The target is ribonuclease VapC from Verrucomicrobiota: MIYLPDTNAFSVYLAGRSPALAKRMTEAVAAGEVRLSFMVLAELQFGAEKARRELGHTRFVKKVESLRDLLDVESLGEAVAPVYARVRCQLEGAGIKIGDRDTLIAAHALALGAVLVTRNVREFSRVEGLVVENWQTD

The starting minibinder: MEEIVELILKILFFIADEENEREEARLELRKAGFDIDELKKIVKKYLVRFFKDLNIEFSDETYDKFAKAIIKKVIKKLKKQ

Every structure and binding outcome here is computed, and none is measured.

## Positions 7, 10, 17 and 62

Binder Leu7 rests against target Asp69, while binder Lys10 salt-bridges it and touches target Glu65 and Ser66. Binder Asp17 and Thr62 only graze the surface. Is L7E, K10V, D17Y and T62S together a predicted improvement?

No, a large step backward, with no reliable bound arrangement. Removing a positive charge and adding a negative one beside target Asp69 may be responsible.

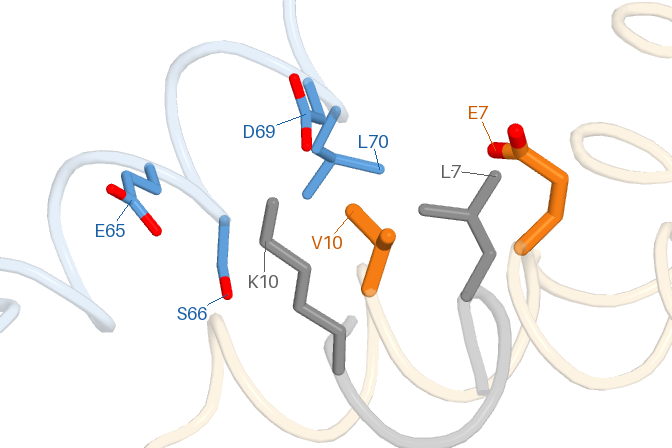
K10V and L7E appear near target Glu65, Ser66 and Asp69, with old side chains gray, new ones orange and target residues blue. These views use one predicted model apiece and draw its polar contacts as dashes; the text follows the consensus of the predictions, so the two can differ.

## Positions 66 and 77

Binder Phe66 lies against target Thr26, Val29, Ala30 and Leu70, and binder Lys77 salt-bridges target Asp69. Is F66V with K77Q positive, negative or null for predicted affinity?

Negative, most likely. The variant cannot be placed with confidence, perhaps because it gives up both nonpolar surface and a charge pair.

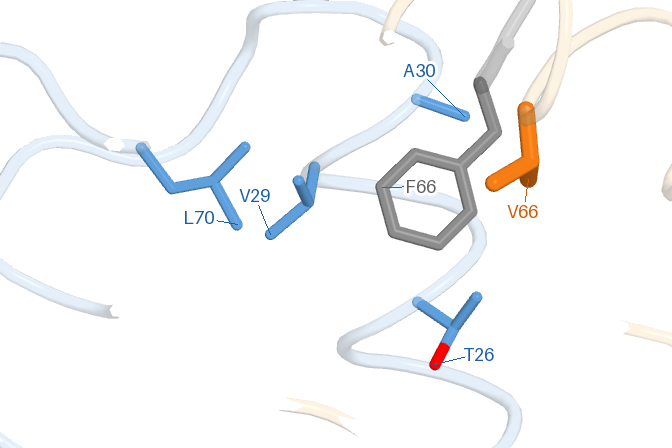
F66V is shown with target Thr26, Val29, Ala30 and Leu70.

## Positions 14 and 15

In the binder's first helix, Phe14 touches target Tyr13, Leu14, Ser66 and Leu70, while binder Ile15 has no lasting contact. Would you keep or drop F14L with I15Y?

Keep it: predicted binding improves greatly, and this becomes the working design. Binder Leu14 meets target Leu14, Lys63 and Ser66, and binder Tyr15 packs against and hydrogen-bonds to target Tyr13. Either the smaller side chain's fit or the added tyrosine could explain the gain.

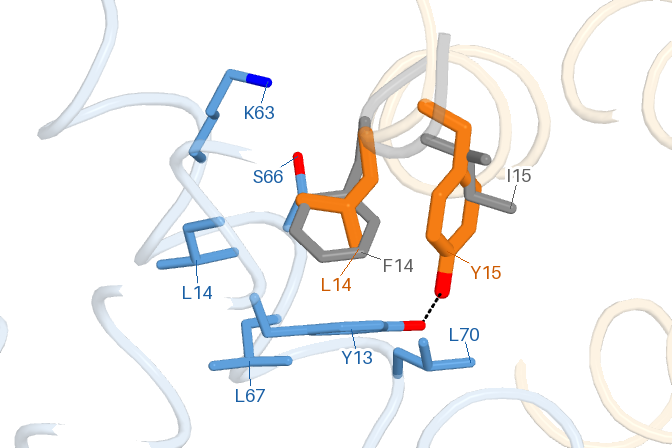
F14L and I15Y appear with target Tyr13, Leu14, Lys63 and Ser66.

## Positions 58 and 65

Binder loop residue Phe58 covers target Lys23, Thr26 and Glu27, and binder Lys65 brushes target Ala30. How would F58N with K65P change the interaction?

It is predicted to weaken sharply. Binder Asn58 holds no stable contact, and proline, which lacks a backbone amide hydrogen, may disturb the fourth helix.

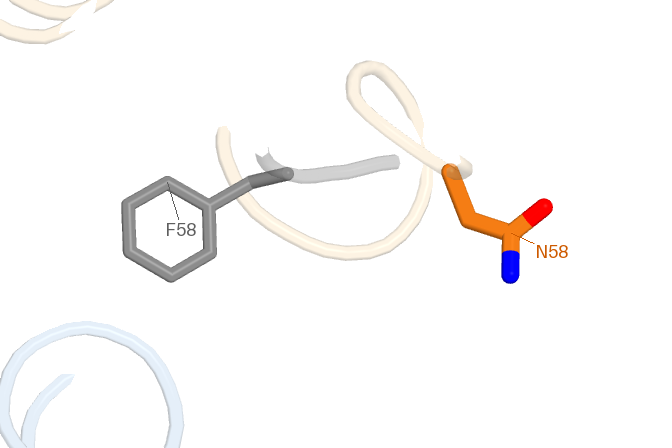
F58N is shown with the old binder overlaid on the new pose.

## Positions 62 and 66

Binder Thr62 skims target Glu27 and Ala30, beside the patch under binder Phe66. Is T62K with F66M predicted to beat the working design?

No, it falls far behind. Without a dependable pose, there are no contacts to explain why.

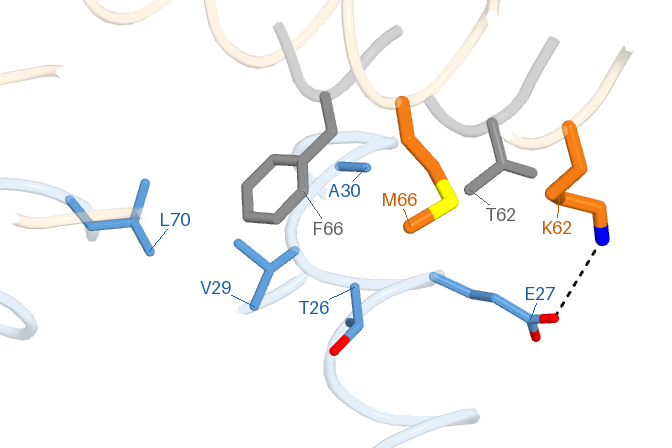
F66M and T62K appear near target Thr26, Glu27, Ala30 and Leu70.

## Positions 56 and 73

Binder Ile56 touches target Lys23, while binder Lys73 touches target Asp69 and Leu70 and salt-bridges Asp72. How would you rate I56Y with K73L for predicted affinity?

Strongly negative. The binder shifts, its Tyr56 reaching target Ser18, Pro19, Ala22 and the Gly16 backbone, while its Leu73 makes only glancing contact. The new interactions apparently cannot replace the lost salt bridge and packing on target Asp69.

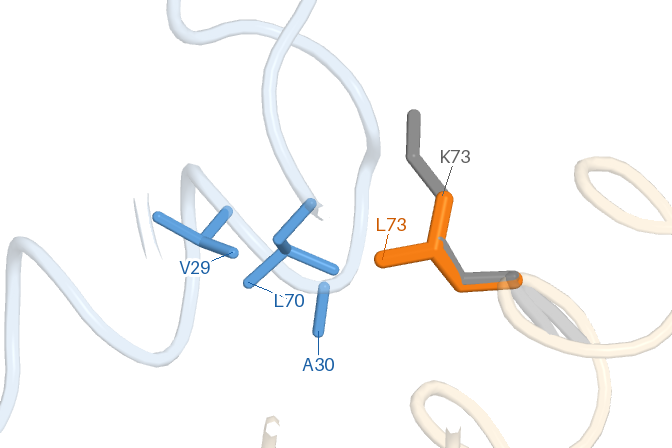
K73L appears near target Val29, Ala30 and Leu70, with the old binder overlaid on the new pose.

## Positions 15 and 66

Binder Tyr15 hydrogen-bonds to target Tyr13, and binder Phe66 spans the patch around target Val29. Would you keep Y15F with F66V?

Drop it; modelled binding suffers. Binder Phe15 lacks the bonding hydroxyl, and binder Val66 retains only target Ala30. Either loss could matter.

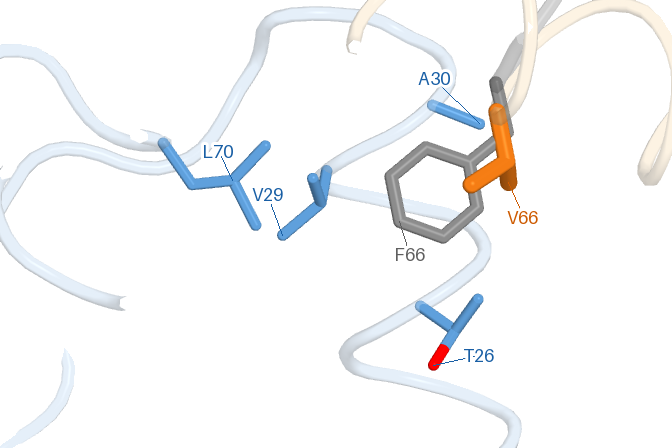
F66V is drawn beside target Thr26, Val29, Ala30 and Leu70.

## Positions 10, 17 and 73

Binder Lys10 and Lys73 pair with target Asp69 and Asp72 respectively, and binder Asp17 grazes target Arg59. What would K10L, D17T and K73N do to the interaction?

They are expected to weaken it greatly. Binder Leu10 still meets target Glu65 and Ser66, binder Asn73 bonds to the backbone of target Leu70, and binder Thr17 has no steady partner. The lost salt bridges probably matter, even though binder Lys76 takes over target Asp72.

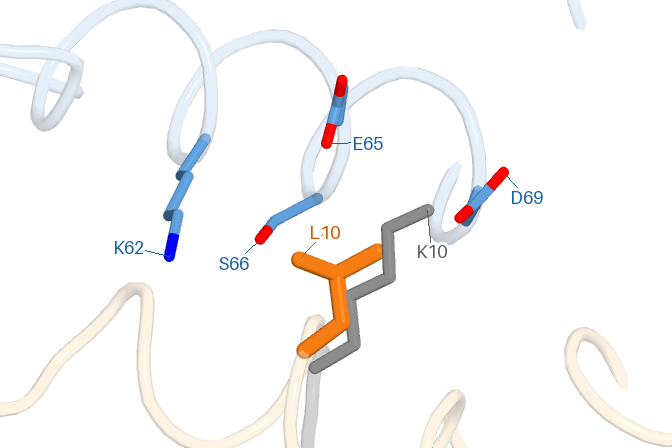
K10L appears with target Lys62, Glu65, Ser66 and Asp69.

## Positions 14 and 66

Binder Leu14 nestles among target Leu14, Lys63 and Ser66, while binder Phe66 covers the target's Val29 patch. Is L14W with F66Q a predicted improvement?

No, a major setback, leaving no trustworthy pose. Tryptophan may be too bulky, and glutamine too polar.

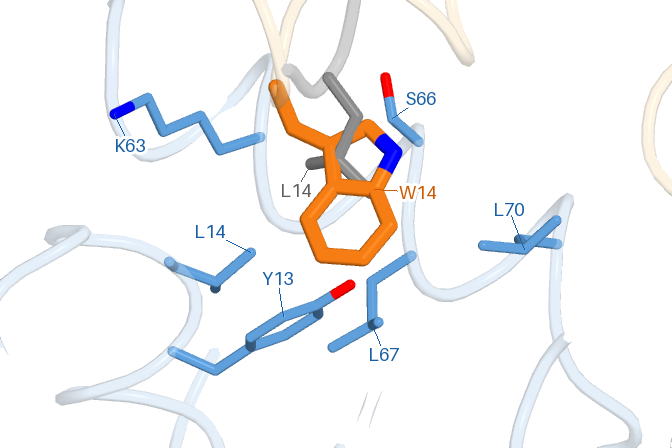
L14W is shown among target Tyr13, Leu14, Lys63 and Ser66.

## Positions 14 and 56

Start again from that binder Leu14, with binder Ile56 against target Lys23. Is L14W with I56Q positive, negative or null for computed affinity?

Very negative. Binder Gln56 bonds to the backbone of target Pro19. Binder Trp14 gains packing on target Tyr13 as binder Tyr15 loses it, suggesting crowding, though neither mutation is tested alone.

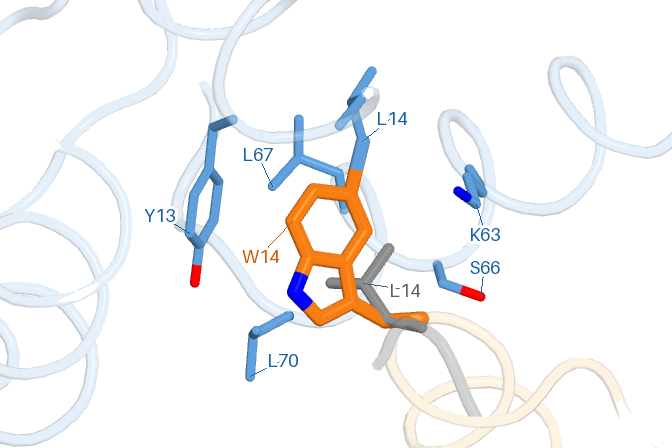
L14W is drawn with target Tyr13, Leu14, Lys63 and Ser66.

## Positions 38 and 69

Binder Glu38 has no regular target contact, and binder Ala69 scarcely reaches target Ala30. Would you keep or drop E38K with A69R?

Keep it; predicted binding improves, giving a new working design. Binder Arg69 hydrogen-bonds to the backbone of target Val29 and lies against Ala30 and Gly32. Its reach is the likelier cause, since binder Lys38 stays unengaged, although overall charge changes too.

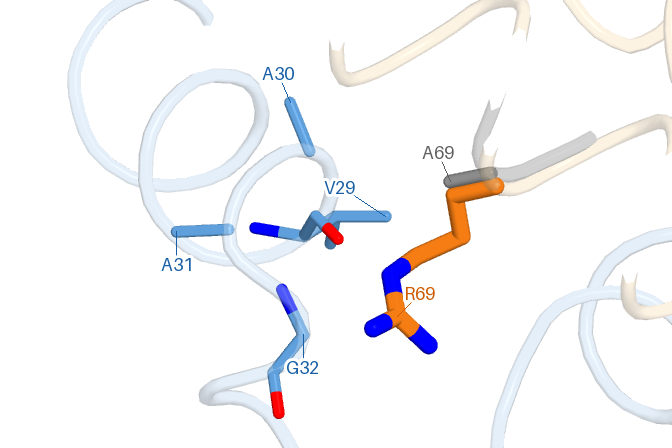
A69R appears beside target Val29, Ala30, Ala31 and Gly32.

## Positions 3, 13 and 54

Binder Glu3, Phe13 and Leu54 all lack persistent target contacts. How would E3L, F13Y and L54N change the interaction?

They are predicted to strengthen it, and all carry forward. Of these, only binder Tyr13 engages, lying along target Arg59, Lys62 and Lys63. A ring with a polar tip plausibly suits those long, charged side chains, offsetting packing lost by binder Lys10 and Tyr15.

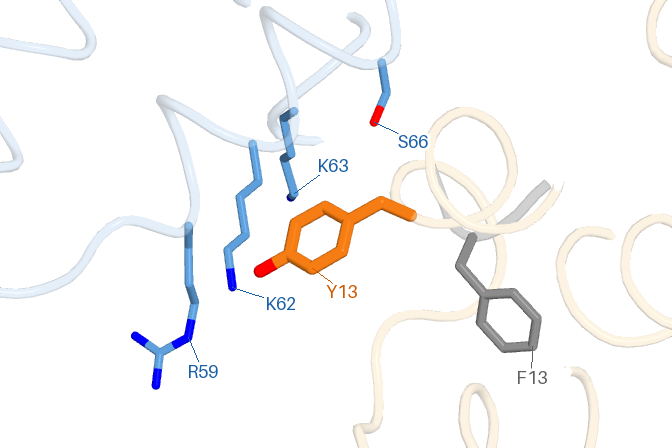
F13Y is shown with target Arg59, Lys62, Lys63 and Ser66.

## Positions 13 and 70

Binder Tyr13 now occupies that basic patch, and binder Ile70 brushes target Leu70. Is Y13W with I70V predicted to improve on the working design?

No, a step backward. Binder Trp13 keeps only target Lys62, while binder Val70 remains marginal, so the larger ring probably fits less well.

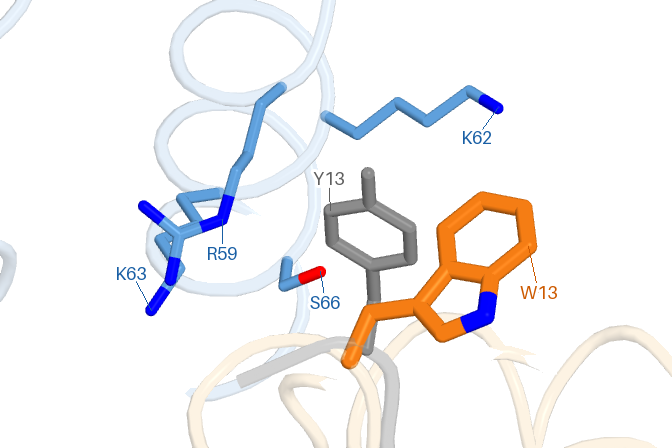
Y13W appears with target Arg59, Lys62, Lys63 and Ser66.

## Positions 10, 58, 66 and 70

Binder Lys10 pairs with target Asp69, binder Phe58 and Phe66 share target Thr26, and binder Ile70 grazes target Leu70. How do K10S, F58M, F66Y and I70R rate for predicted affinity?

Heavily negative. Binder Ser10 loses the salt bridge, Met58 loses target Glu27, and target Leu70 trades binder Tyr66 for Arg70. The missing charge pair is one plausible cause among several.

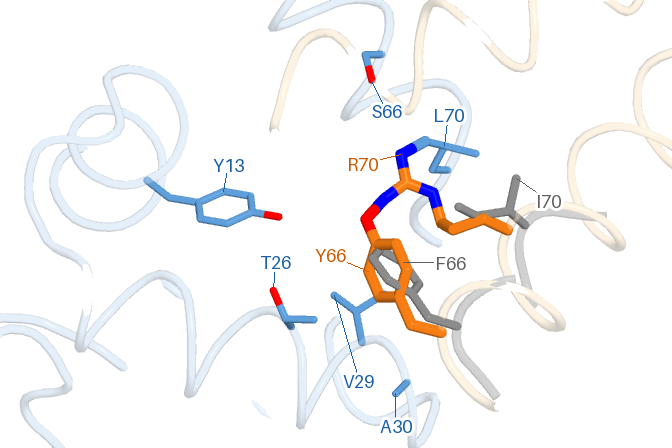
F66Y and I70R appear near target Thr26, Val29, Ala30 and Leu70.

## Positions 11 and 58

Binder Ile11 sits against target Asp69 and Leu70, and binder Phe58 against target Lys23, Thr26 and Glu27. Would you keep I11N with F58W?

Drop it; predicted binding suffers badly, and no convincing pose emerges. Asparagine may spoil a nonpolar contact, or tryptophan may overfill the loop's site.

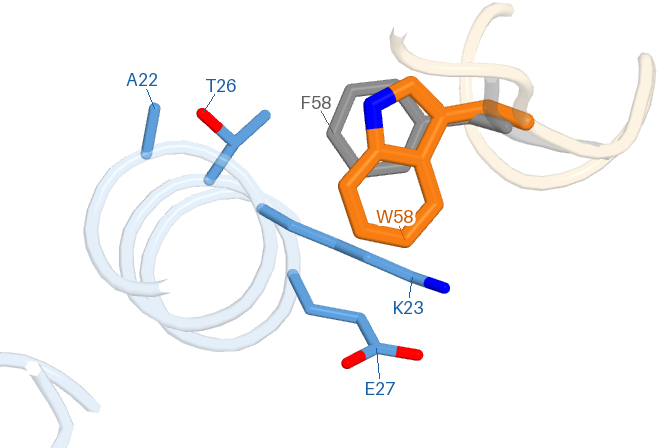
F58W is drawn near target Ala22, Lys23, Thr26 and Glu27.

## Positions 14, 58, 65 and 66

Binder Leu14 now touches target Lys63, Ser66 and Leu67, binder Phe58 and Phe66 still share target Thr26, and binder Lys65 meets target Ala30. How would L14I, F58L, K65A and F66L change the interaction?

They are predicted to strengthen it, and all are kept. Binder Ile14 exchanges target Lys63 for target Leu14, and binder Asp17 salt-bridges that lysine. Binder Leu58 retains target Lys23 and Thr26, binder Ala65 retains target Ala30, and binder Leu66 makes only faint contact. Neither ring is therefore essential, and the gain may come from wider repacking.

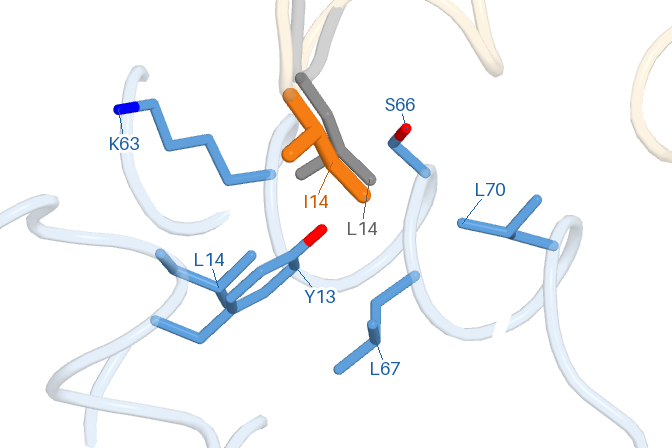
L14I appears among target Leu14, Lys63, Ser66 and Leu67.

## What the predictions favor

That variant is the best overall, predicted to bind far better than the start: MELIVELILKILYIYADEENEREEARLELRKAGFDIDKLKKIVKKYLVRFFKDNNIELSDETYDALAKRIIKKVIKKLKKQ

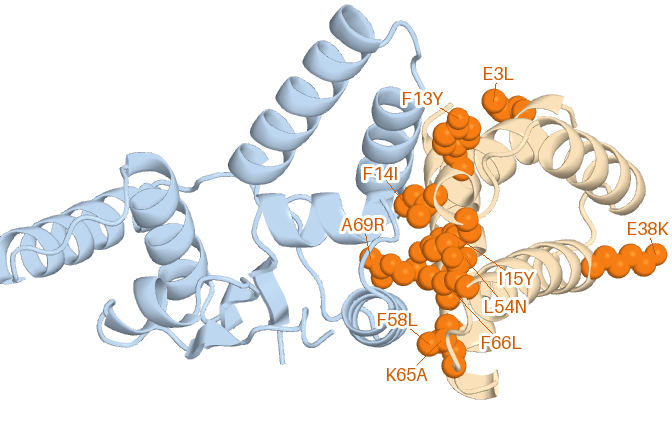
The final complex shows the target in pale blue, the binder in pale orange and the changed side chains as orange spheres.

The predictions favor positive binder residues facing the target's aspartates: Lys10 and Lys77 for target Asp69, and Arg69 and Lys73 for target Asp72. They also favor binder Tyr13 along the basic patch, binder Asp17 opposite target Lys63, and binder Tyr15 hydrogen-bonded to target Tyr13. Moderate-sized nonpolar side chains at binder positions 11, 14, 56 and 58 supply packing, alongside Phe51, and leucine is accepted at 66.

Because the mutations come in groups, these preferences remain inferences. They argue against removing the binder's salt-bridging lysines, putting tryptophan at 13, 14 or 58, placing polar amides at 11, 56, 58 or 66, or introducing proline into the fourth helix.